Scientist: The target is an aldolase from Aurantimonadaceae: MSLRDRGDDFEARFAHDADLRFRVESRATKLLGLWAAGRLGRSGDPAETYAADLVRHDLGAAGSDDVVDKVTADLAGQASREEVVRQLGAARLEAERQIRAQ

The starting nanobody, numbered sequentially like the target, is: QVQLVESGGGLVQAGGSLRLSCAASGFNFDNLIIAWYRQAPGKEREWVAAIASRDGSTRYADSVKGRFTISRDNAKNTVYLQMNSLKPEDTAVYYCNVRDLRSSPGFKEYWGQGTQVTVSA

Co-folded model of the target and the binder:
Amino acid sequence: MSLRDRGDDFEARFAHDADLRFRVESRATKLLGLWAAGRLGRSGDPAETYAADLVRHDLGAAGSDDVVDKVTADLAGQASREEVVRQLGAARLEAERQIRAQ
Amino acid sequence: QVQLVESGGGLVQAGGSLRLSCAASGFNFDNLIIAWYRQAPGKEREWVAAIASRDGSTRYADSVKGRFTISRDNAKNTVYLQMNSLKPEDTAVYYCNVRDLRSSPGFKEYWGQGTQVTVSA
């Protein structure tokens, strides 16, 4: 299964529950942001600030790749775009587990 | 110490307008996503619109795009939902929801008690 296929599977799984998709997307974006902040050597408040900024960026974004592009650019070669896509996919699965366990 | 108070609901004719308010006290208002949800009788609660308090970024459900506008007034710790071109299908209890982007280990969510909106034909 390609990385694009995993992204498409996510959208299909939540196509009929906009609230669940909104909540999973937002939490996944926070998890991705915390991972990226760690790669930038940030912890504590700086890491939370980066992650919160990323969630706000995602809220206003029109396309799904906008978050991936931003994180890839911020990491400045410390991770490939493909690695960021993989990390977003993992973050989505974990976000879904966290939300369904609530 | 946190408190969400919705207001502005009421009865309105189809085609009319109504403005809901959500006063959010006790929060650090720079780090919130504030959202409106609604629940019609016998239906599941559905998300309507969201706004980031810090920069005013917004997102809308397709069913309300072009008719509803979410906005915020950070000085008053308040978020508004301007509802125009109302339809009977918009009849529901409208709830304010706050997510604190800085809460650990994930977003803490808070809910108001809701305000009734009734749109008559």

All structures and binding effects here are computed, not measured.

What happens with aspartate in place of Arg54 and tyrosine in place of Arg59? In CDR2, Arg54 lies against target Arg56, while Arg59 pairs with target Glu25 and hydrogen-bonds to the target backbone at Asp58 and Leu59.

Colleague: This candidate is a far poorer predicted binder, with no reliable placement on the target. Losing Arg59's polar network is a plausible cause, though either substitution could contribute.

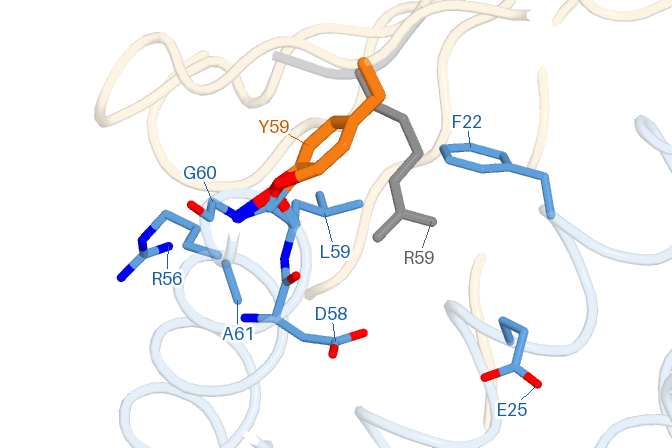
Tyrosine (orange) in place of Arg59 (gray), with target Glu25, Asp58 and Leu59 in blue. Here and below, any dashes link polar atoms that lie close in one sampled model; the description keeps to bonds found in a majority of the models.

Scientist: And phenylalanine in place of Ala50, with tryptophan in place of Phe107? Ala50 in CDR2 meets target Phe22; Phe107 in CDR3 meets target Ser26, Lys30 and Val55.

Colleague: They are predicted to destabilize the complex severely, leaving its geometry uncertain. Both side chains grow, so crowding is possible.

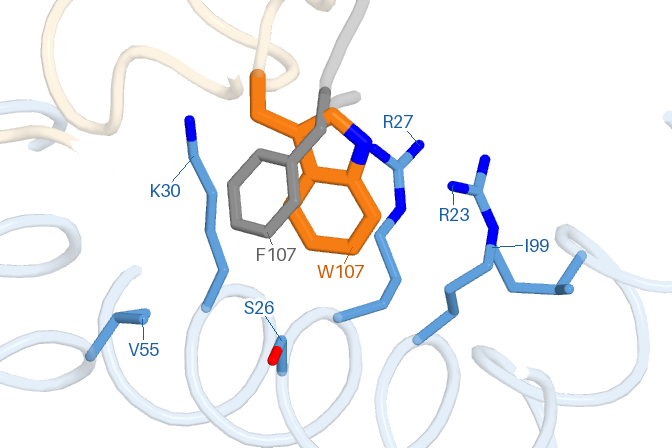
Tryptophan in place of Phe107, with target Ser26, Lys30 and Val55.

Scientist: What about glutamate in place of Asp55 and alanine in place of Thr58? These CDR2 residues only graze the target, the first at Arg56, the second at Leu59 and Gly60.

Colleague: Predicted binding is essentially unchanged. Glu55 brushes target Arg56 and His57, and Ala58 makes no lasting contact, suggesting both are peripheral.

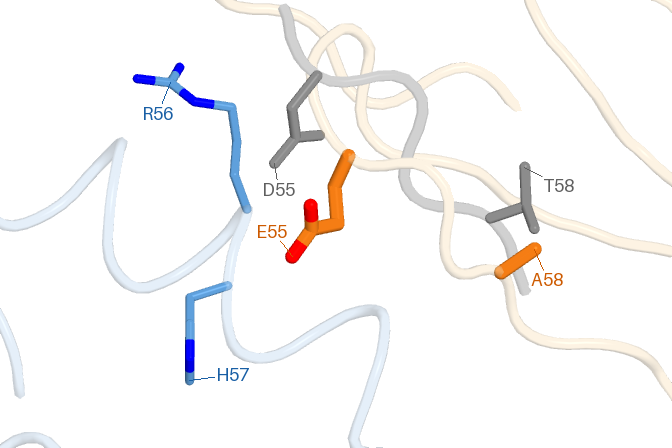
Glutamate in place of Asp55 and alanine in place of Thr58, with target Arg56 and His57.

Scientist: Consider glutamine in place of Asp30 in CDR1, and lysine in place of Arg54. Asp30 skims target Arg56, which Arg54 presses against despite their like charges.

Colleague: This is a better predicted binder and becomes the reference. Both positions keep similar contacts, but Arg59 gains a salt bridge to target Asp58, and Leu101 reaches target Arg56. Lysine may fit more easily beside that arginine, though its effect isn't isolated.

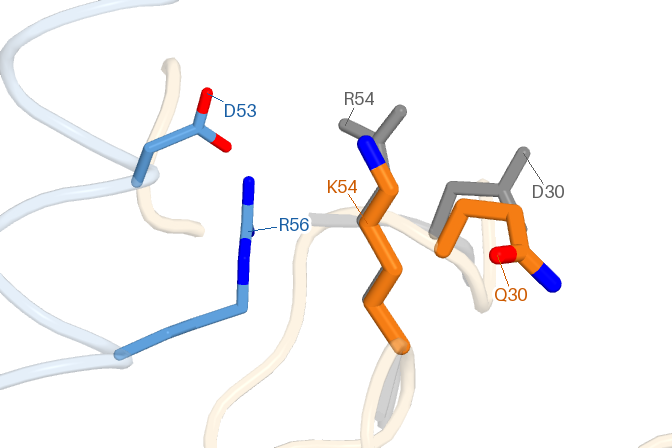
Lysine in place of Arg54 and glutamine in place of Asp30, with target Asp53 and Arg56.

Scientist: And arginine in place of Gln30, with leucine in place of Arg99? Gln30 grazes target Arg56; Arg99 in CDR3 rests against target Phe22 and Arg23.

Colleague: The pair is predicted to stabilize the complex, and both carry forward. Arg30 stays peripheral, Leu99 lightly touches target Ser26, and framework Trp47 gains a backbone hydrogen bond to target Ala18, although two contacts with target Asp19 disappear. Removing a positive charge beside target Arg23 probably helps.

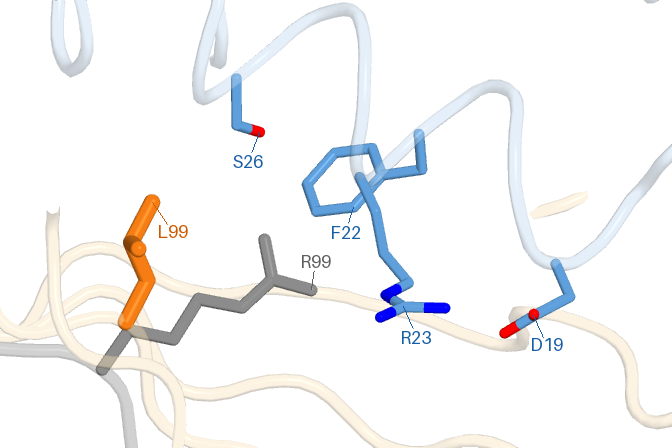
Leucine in place of Arg99, with target Phe22, Arg23 and Ser26.

Scientist: What about serine in place of both Ala52 and Thr58? The binder's Ala52 sits against target Arg56, and Thr58 skims target Leu59 and Gly60.

Colleague: Binding is predicted to weaken greatly. Ser52 still meets target Arg56, but Trp47 and Arg59 lose their hydrogen bonds to target Ala18 and Leu59, respectively. Since position 58 tolerates alanine, I suspect the added hydroxyl at 52.

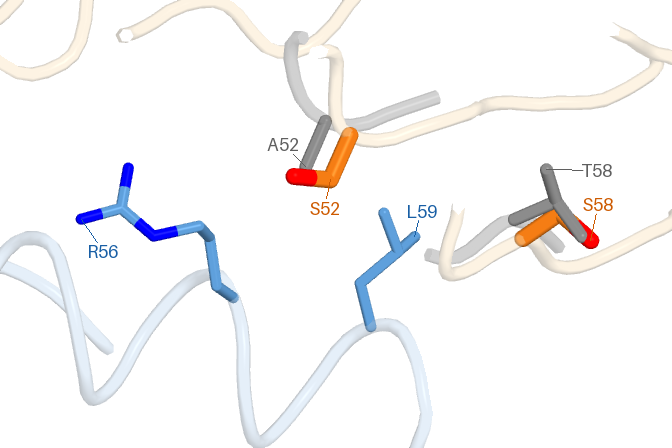
Serine in place of both Ala52 and Thr58, with target Arg56 and Leu59.

Scientist: Take aspartate in place of Arg30 and isoleucine in place of Phe107. Arg30 brushes target Arg56; Phe107 now lies against target Arg27 and Lys30, its backbone bonding to the former.

Colleague: They are predicted to strengthen binding, giving a new reference. The restored Asp30 hydrogen-bonds through its backbone to target Arg56. Ile107 keeps the ring's contacts and adds target Leu31, while Leu99 settles against target Ser26. Better charge matching and a snugger branched side chain may both contribute.

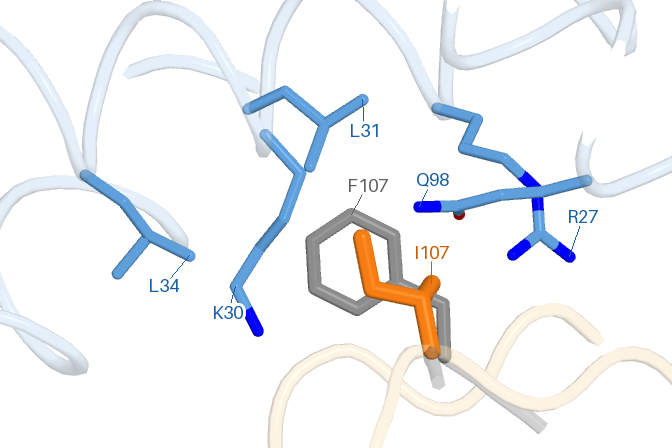
Isoleucine in place of Phe107, with target Arg27, Lys30 and Leu31.

Scientist: And isoleucine in place of Leu101, with leucine in place of Lys108, both in CDR3? Leu101 covers target Ala52, Val55 and Arg56, its backbone bonding to target Lys30. Lys108 has no consistent partner.

Colleague: The prediction hardly moves, so the reference stays. Ile101 preserves those contacts and Leu108 remains unengaged. A similarly sized hydrophobic residue apparently serves at 101.

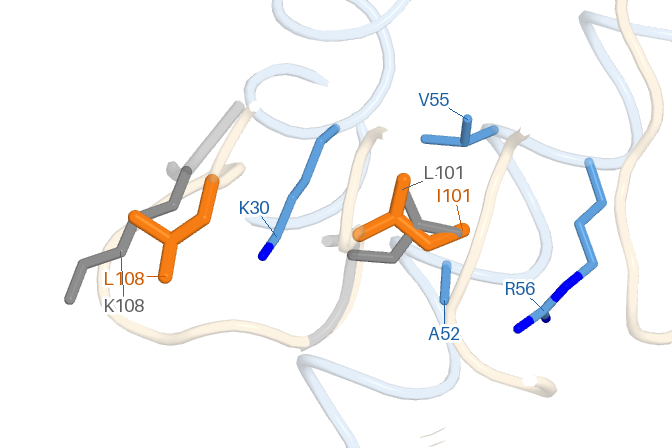
Isoleucine in place of Leu101 and leucine in place of Lys108, with target Ala52, Val55 and Arg56.

Scientist: What of isoleucine in place of Asp55 and threonine in place of Ile107? Asp55 now leans on target Arg56, and Ile107 on target Arg27, Lys30 and Leu31.

Colleague: That candidate is a poorer predicted binder. Ile55 keeps its contact, but Thr107 retains only the backbone bond to target Arg27. Threonine is probably too small and polar for this patch.

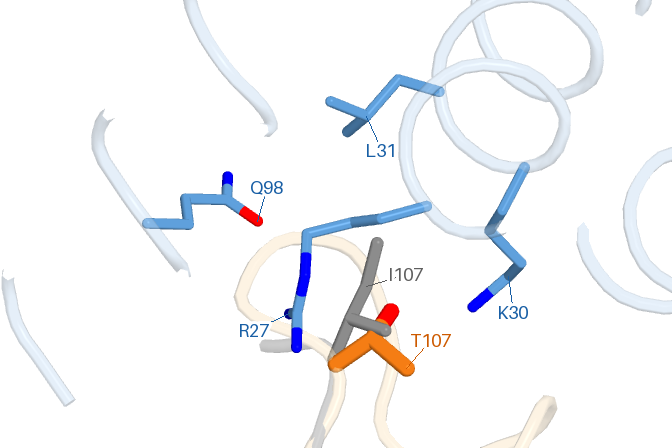
Threonine in place of Ile107, with target Arg27, Lys30 and Leu31.

Scientist: Consider arginine in place of Ala35 and alanine in place of Leu99. Ala35 in CDR1 grazes target Phe22; Leu99 rests on target Ser26.

Colleague: These are predicted to destabilize the complex greatly. Arg35 hydrogen-bonds to target Ser26, but Ala99 loses contact, and Ile33 leaves target Phe22. The new bond apparently cannot offset lost packing or the cost of accommodating a bulky charge.

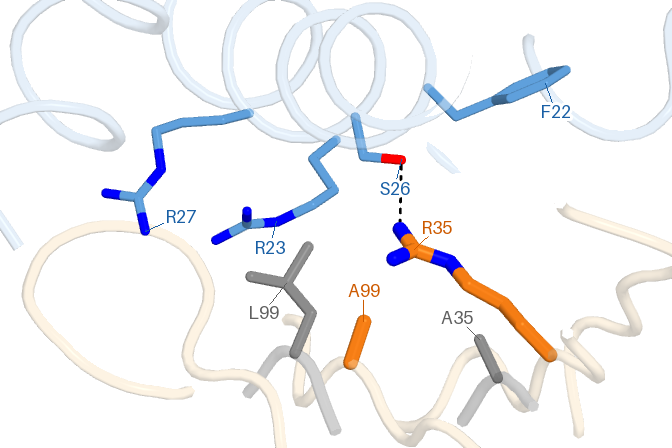
Arginine in place of Ala35 and alanine in place of Leu99, with target Phe22 and Ser26.

Scientist: And leucine in place of Ile51, with glutamine in place of Arg102? Ile51 in CDR2 skims target Leu59. Arg102 in CDR3 forms a salt bridge to target Asp45 and also engages target Glu48 and Thr49.

Colleague: Predicted binding holds level. Leu51 stays marginal, and the glutamine makes only glancing contacts. Perhaps exposure to water makes the lost salt bridge worth little.

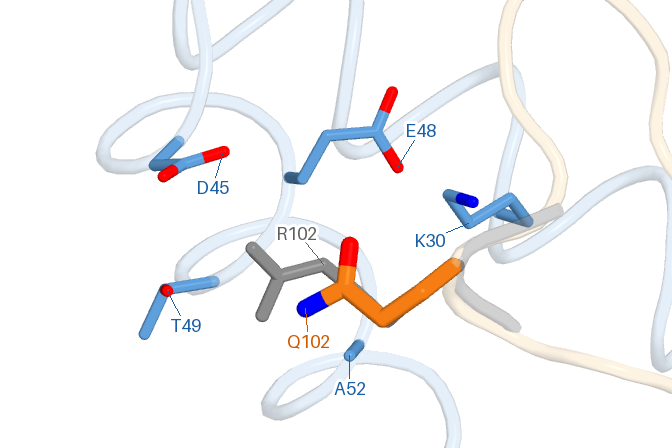
Glutamine in place of Arg102, with target Asp45, Glu48 and Thr49.

Scientist: How about isoleucine in place of Thr58, which brushes target Leu59, and serine in place of Arg102, the partner of target Asp45?

Colleague: It is a comparable predicted binder, and the reference stands. Ile58 remains peripheral and Ser102 merely grazes target Lys30, again suggesting that the salt bridge is dispensable.

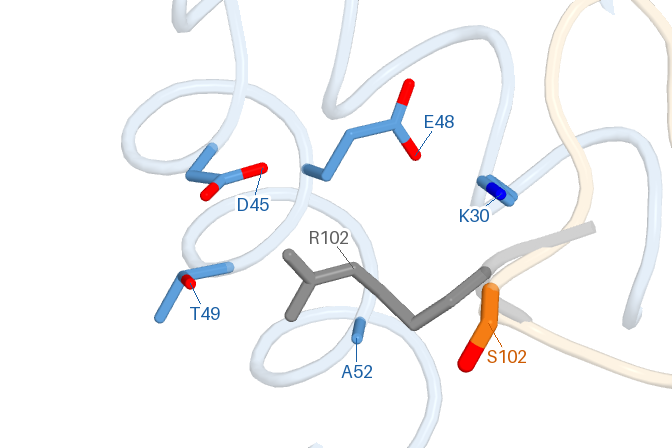
Serine in place of Arg102, with target Lys30 and Asp45.

Scientist: What about glutamine in place of both Lys108 and Glu109? Lys108 is unengaged, while Glu109 in CDR3 pairs with target Arg23 and hydrogen-bonds to target Gln102.

Colleague: They are predicted to weaken binding sharply. Gln109 hydrogen-bonds to target Arg23, but the salt bridge is gone. Position 108 still contacts nothing steadily and tolerates leucine, so the missing negative charge is the likelier cause.

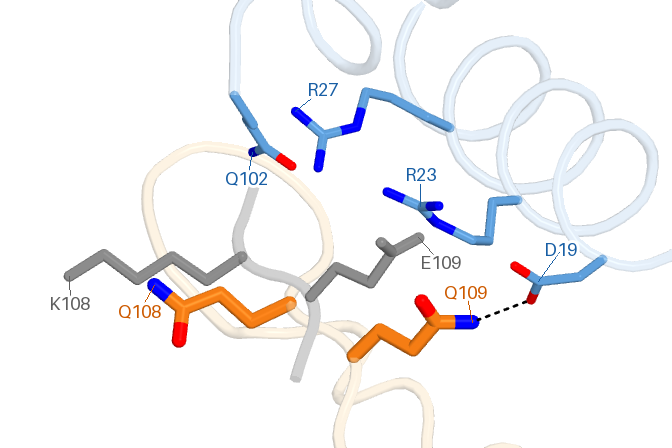
Glutamine in place of both Glu109 and Lys108, with target Arg23 and Gln102.

Scientist: And leucine in place of both Lys54 and Ser57 in CDR2? Lys54 lies along target Arg56; Ser57 skims target Arg56, Leu59 and Gly60.

Colleague: There is little predicted difference, and neither is kept. Leu54 maintains the packing and Leu57 touches only lightly, so position 54 seems not to need a charge.

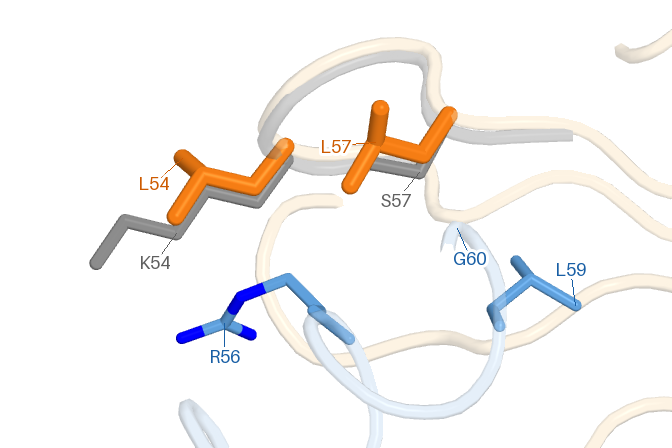
Leucine in place of both Ser57 and Lys54, with target Arg56, Leu59 and Gly60.

Scientist: Take glycine in place of Lys54 and threonine in place of Leu99, which meet target Arg56 and Ser26, respectively.

Colleague: The result is a much poorer predicted binder. Gly54 scarcely reaches the target, Thr99 has no stable contact, and Arg59 loses its bridge to target Asp58. Reduced bulk at either site, or glycine's flexibility, could explain it.

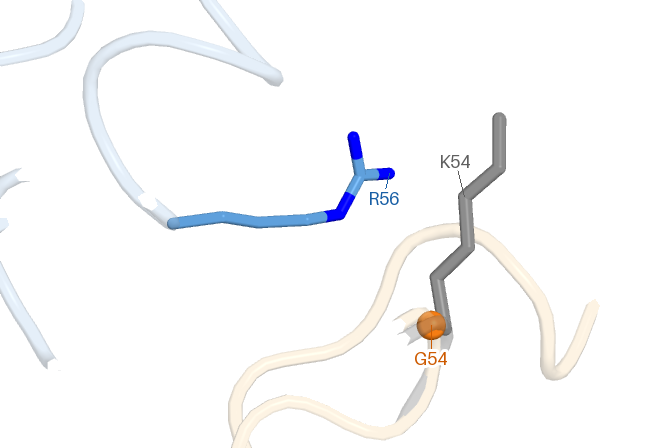
Glycine in place of Lys54, with target Arg56.

Scientist: What of tyrosine in place of Ile51 and glutamate in place of the binder's Ala52? Ile51 brushes target Leu59, and Ala52 abuts target Arg56.

Colleague: They are predicted to destabilize the complex severely, and no dependable arrangement emerges. Glutamate could attract arginine, but there may be no room for it, or for the tyrosine.

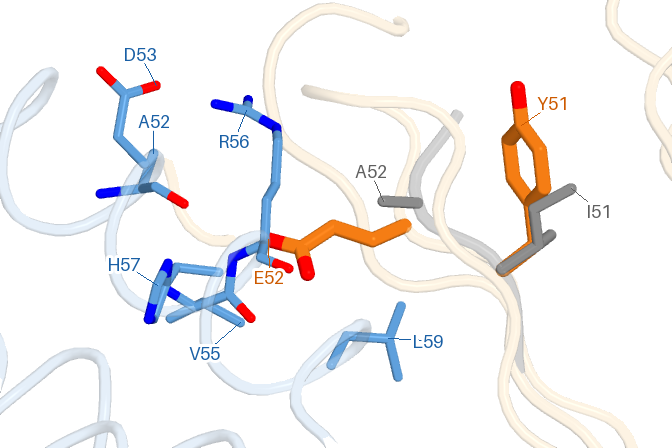
Glutamate in place of Ala52 and tyrosine in place of Ile51, overlaid on the reference's pose, with target Arg56 and Leu59.

Scientist: And asparagine in place of Arg59, with tyrosine in place of Leu101? Arg59 bridges target Glu25 and Asp58; Leu101 covers target Ala52, Val55 and Arg56.

Colleague: Predicted binding is far weaker, with contacts too uncertain to describe. Asparagine cannot form those salt bridges, and tyrosine may overfill the leucine's site.

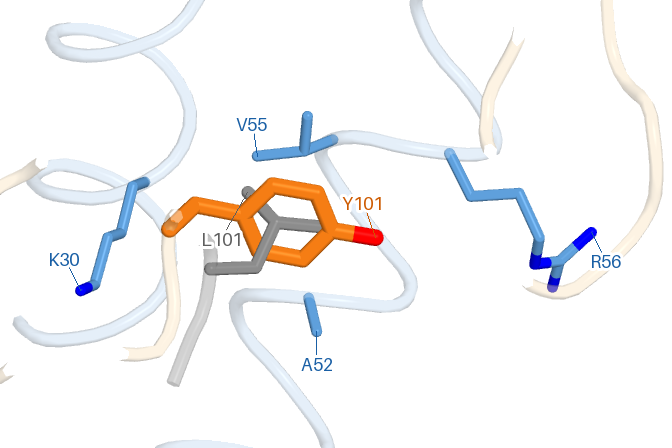
Tyrosine in place of Leu101, with target Ala52, Val55 and Arg56.

Scientist: How about glutamate in place of Ala50, against target Phe22, and glutamine in place of Leu101, on the patch around target Val55?

Colleague: This is a far poorer predicted binder, with no trustworthy bound structure. Both substitutions put polar groups at largely nonpolar contacts, where shedding water is probably costly.

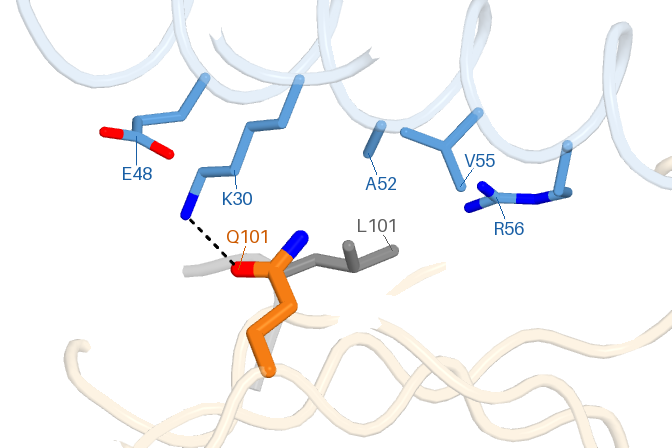
Glutamine in place of Leu101, with target Lys30, Ala52 and Val55.

Scientist: Which design comes out best?

Colleague: The reference with lysine in place of Arg54, leucine in place of Arg99 and isoleucine in place of Phe107, with Asp30 restored. It has a confidently modelled interface and is a far better predicted binder than the start: QVQLVESGGGLVQAGGSLRLSCAASGFNFDNLIIAWYRQAPGKEREWVAAIASKDGSTRYADSVKGRFTISRDNAKNTVYLQMNSLKPEDTAVYYCNVLDLRSSPGIKEYWGQGTQVTVSA

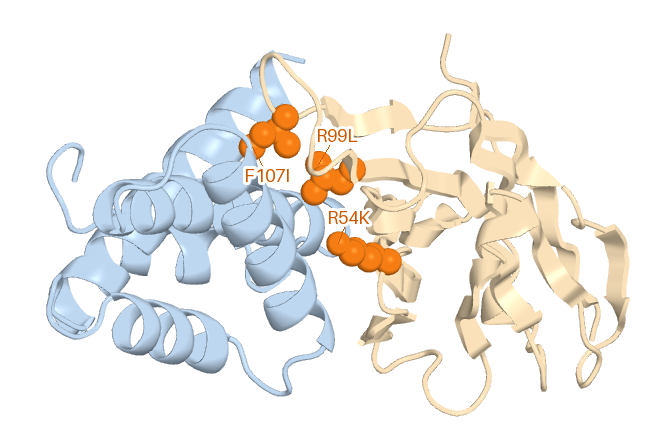
The final complex, with the target pale blue, the binder pale orange and side chains differing from the start as orange spheres.

Scientist: So what does this target want from a binder?

Colleague: The predictions favor two charged anchors: Arg59 facing target Glu25 and Asp58, and Glu109 facing target Arg23. They also favor medium-sized aliphatic side chains against the target's helices: leucine at 99, leucine or isoleucine at 101, and isoleucine at 107. Ile33, Trp47 and Ala50 surround target Phe22, while alanine at 52 and lysine or leucine at 54 suit target Arg56. Binder positions 55, 57, 58, 102 and 108 appear more forgiving.

Because the substitutions come in pairs, these individual preferences are inferences. They argue against neutralizing the anchors, enlarging the binder's alanines at 35, 50 and 52, or putting small, polar or bulky aromatic residues at the three aliphatic sites.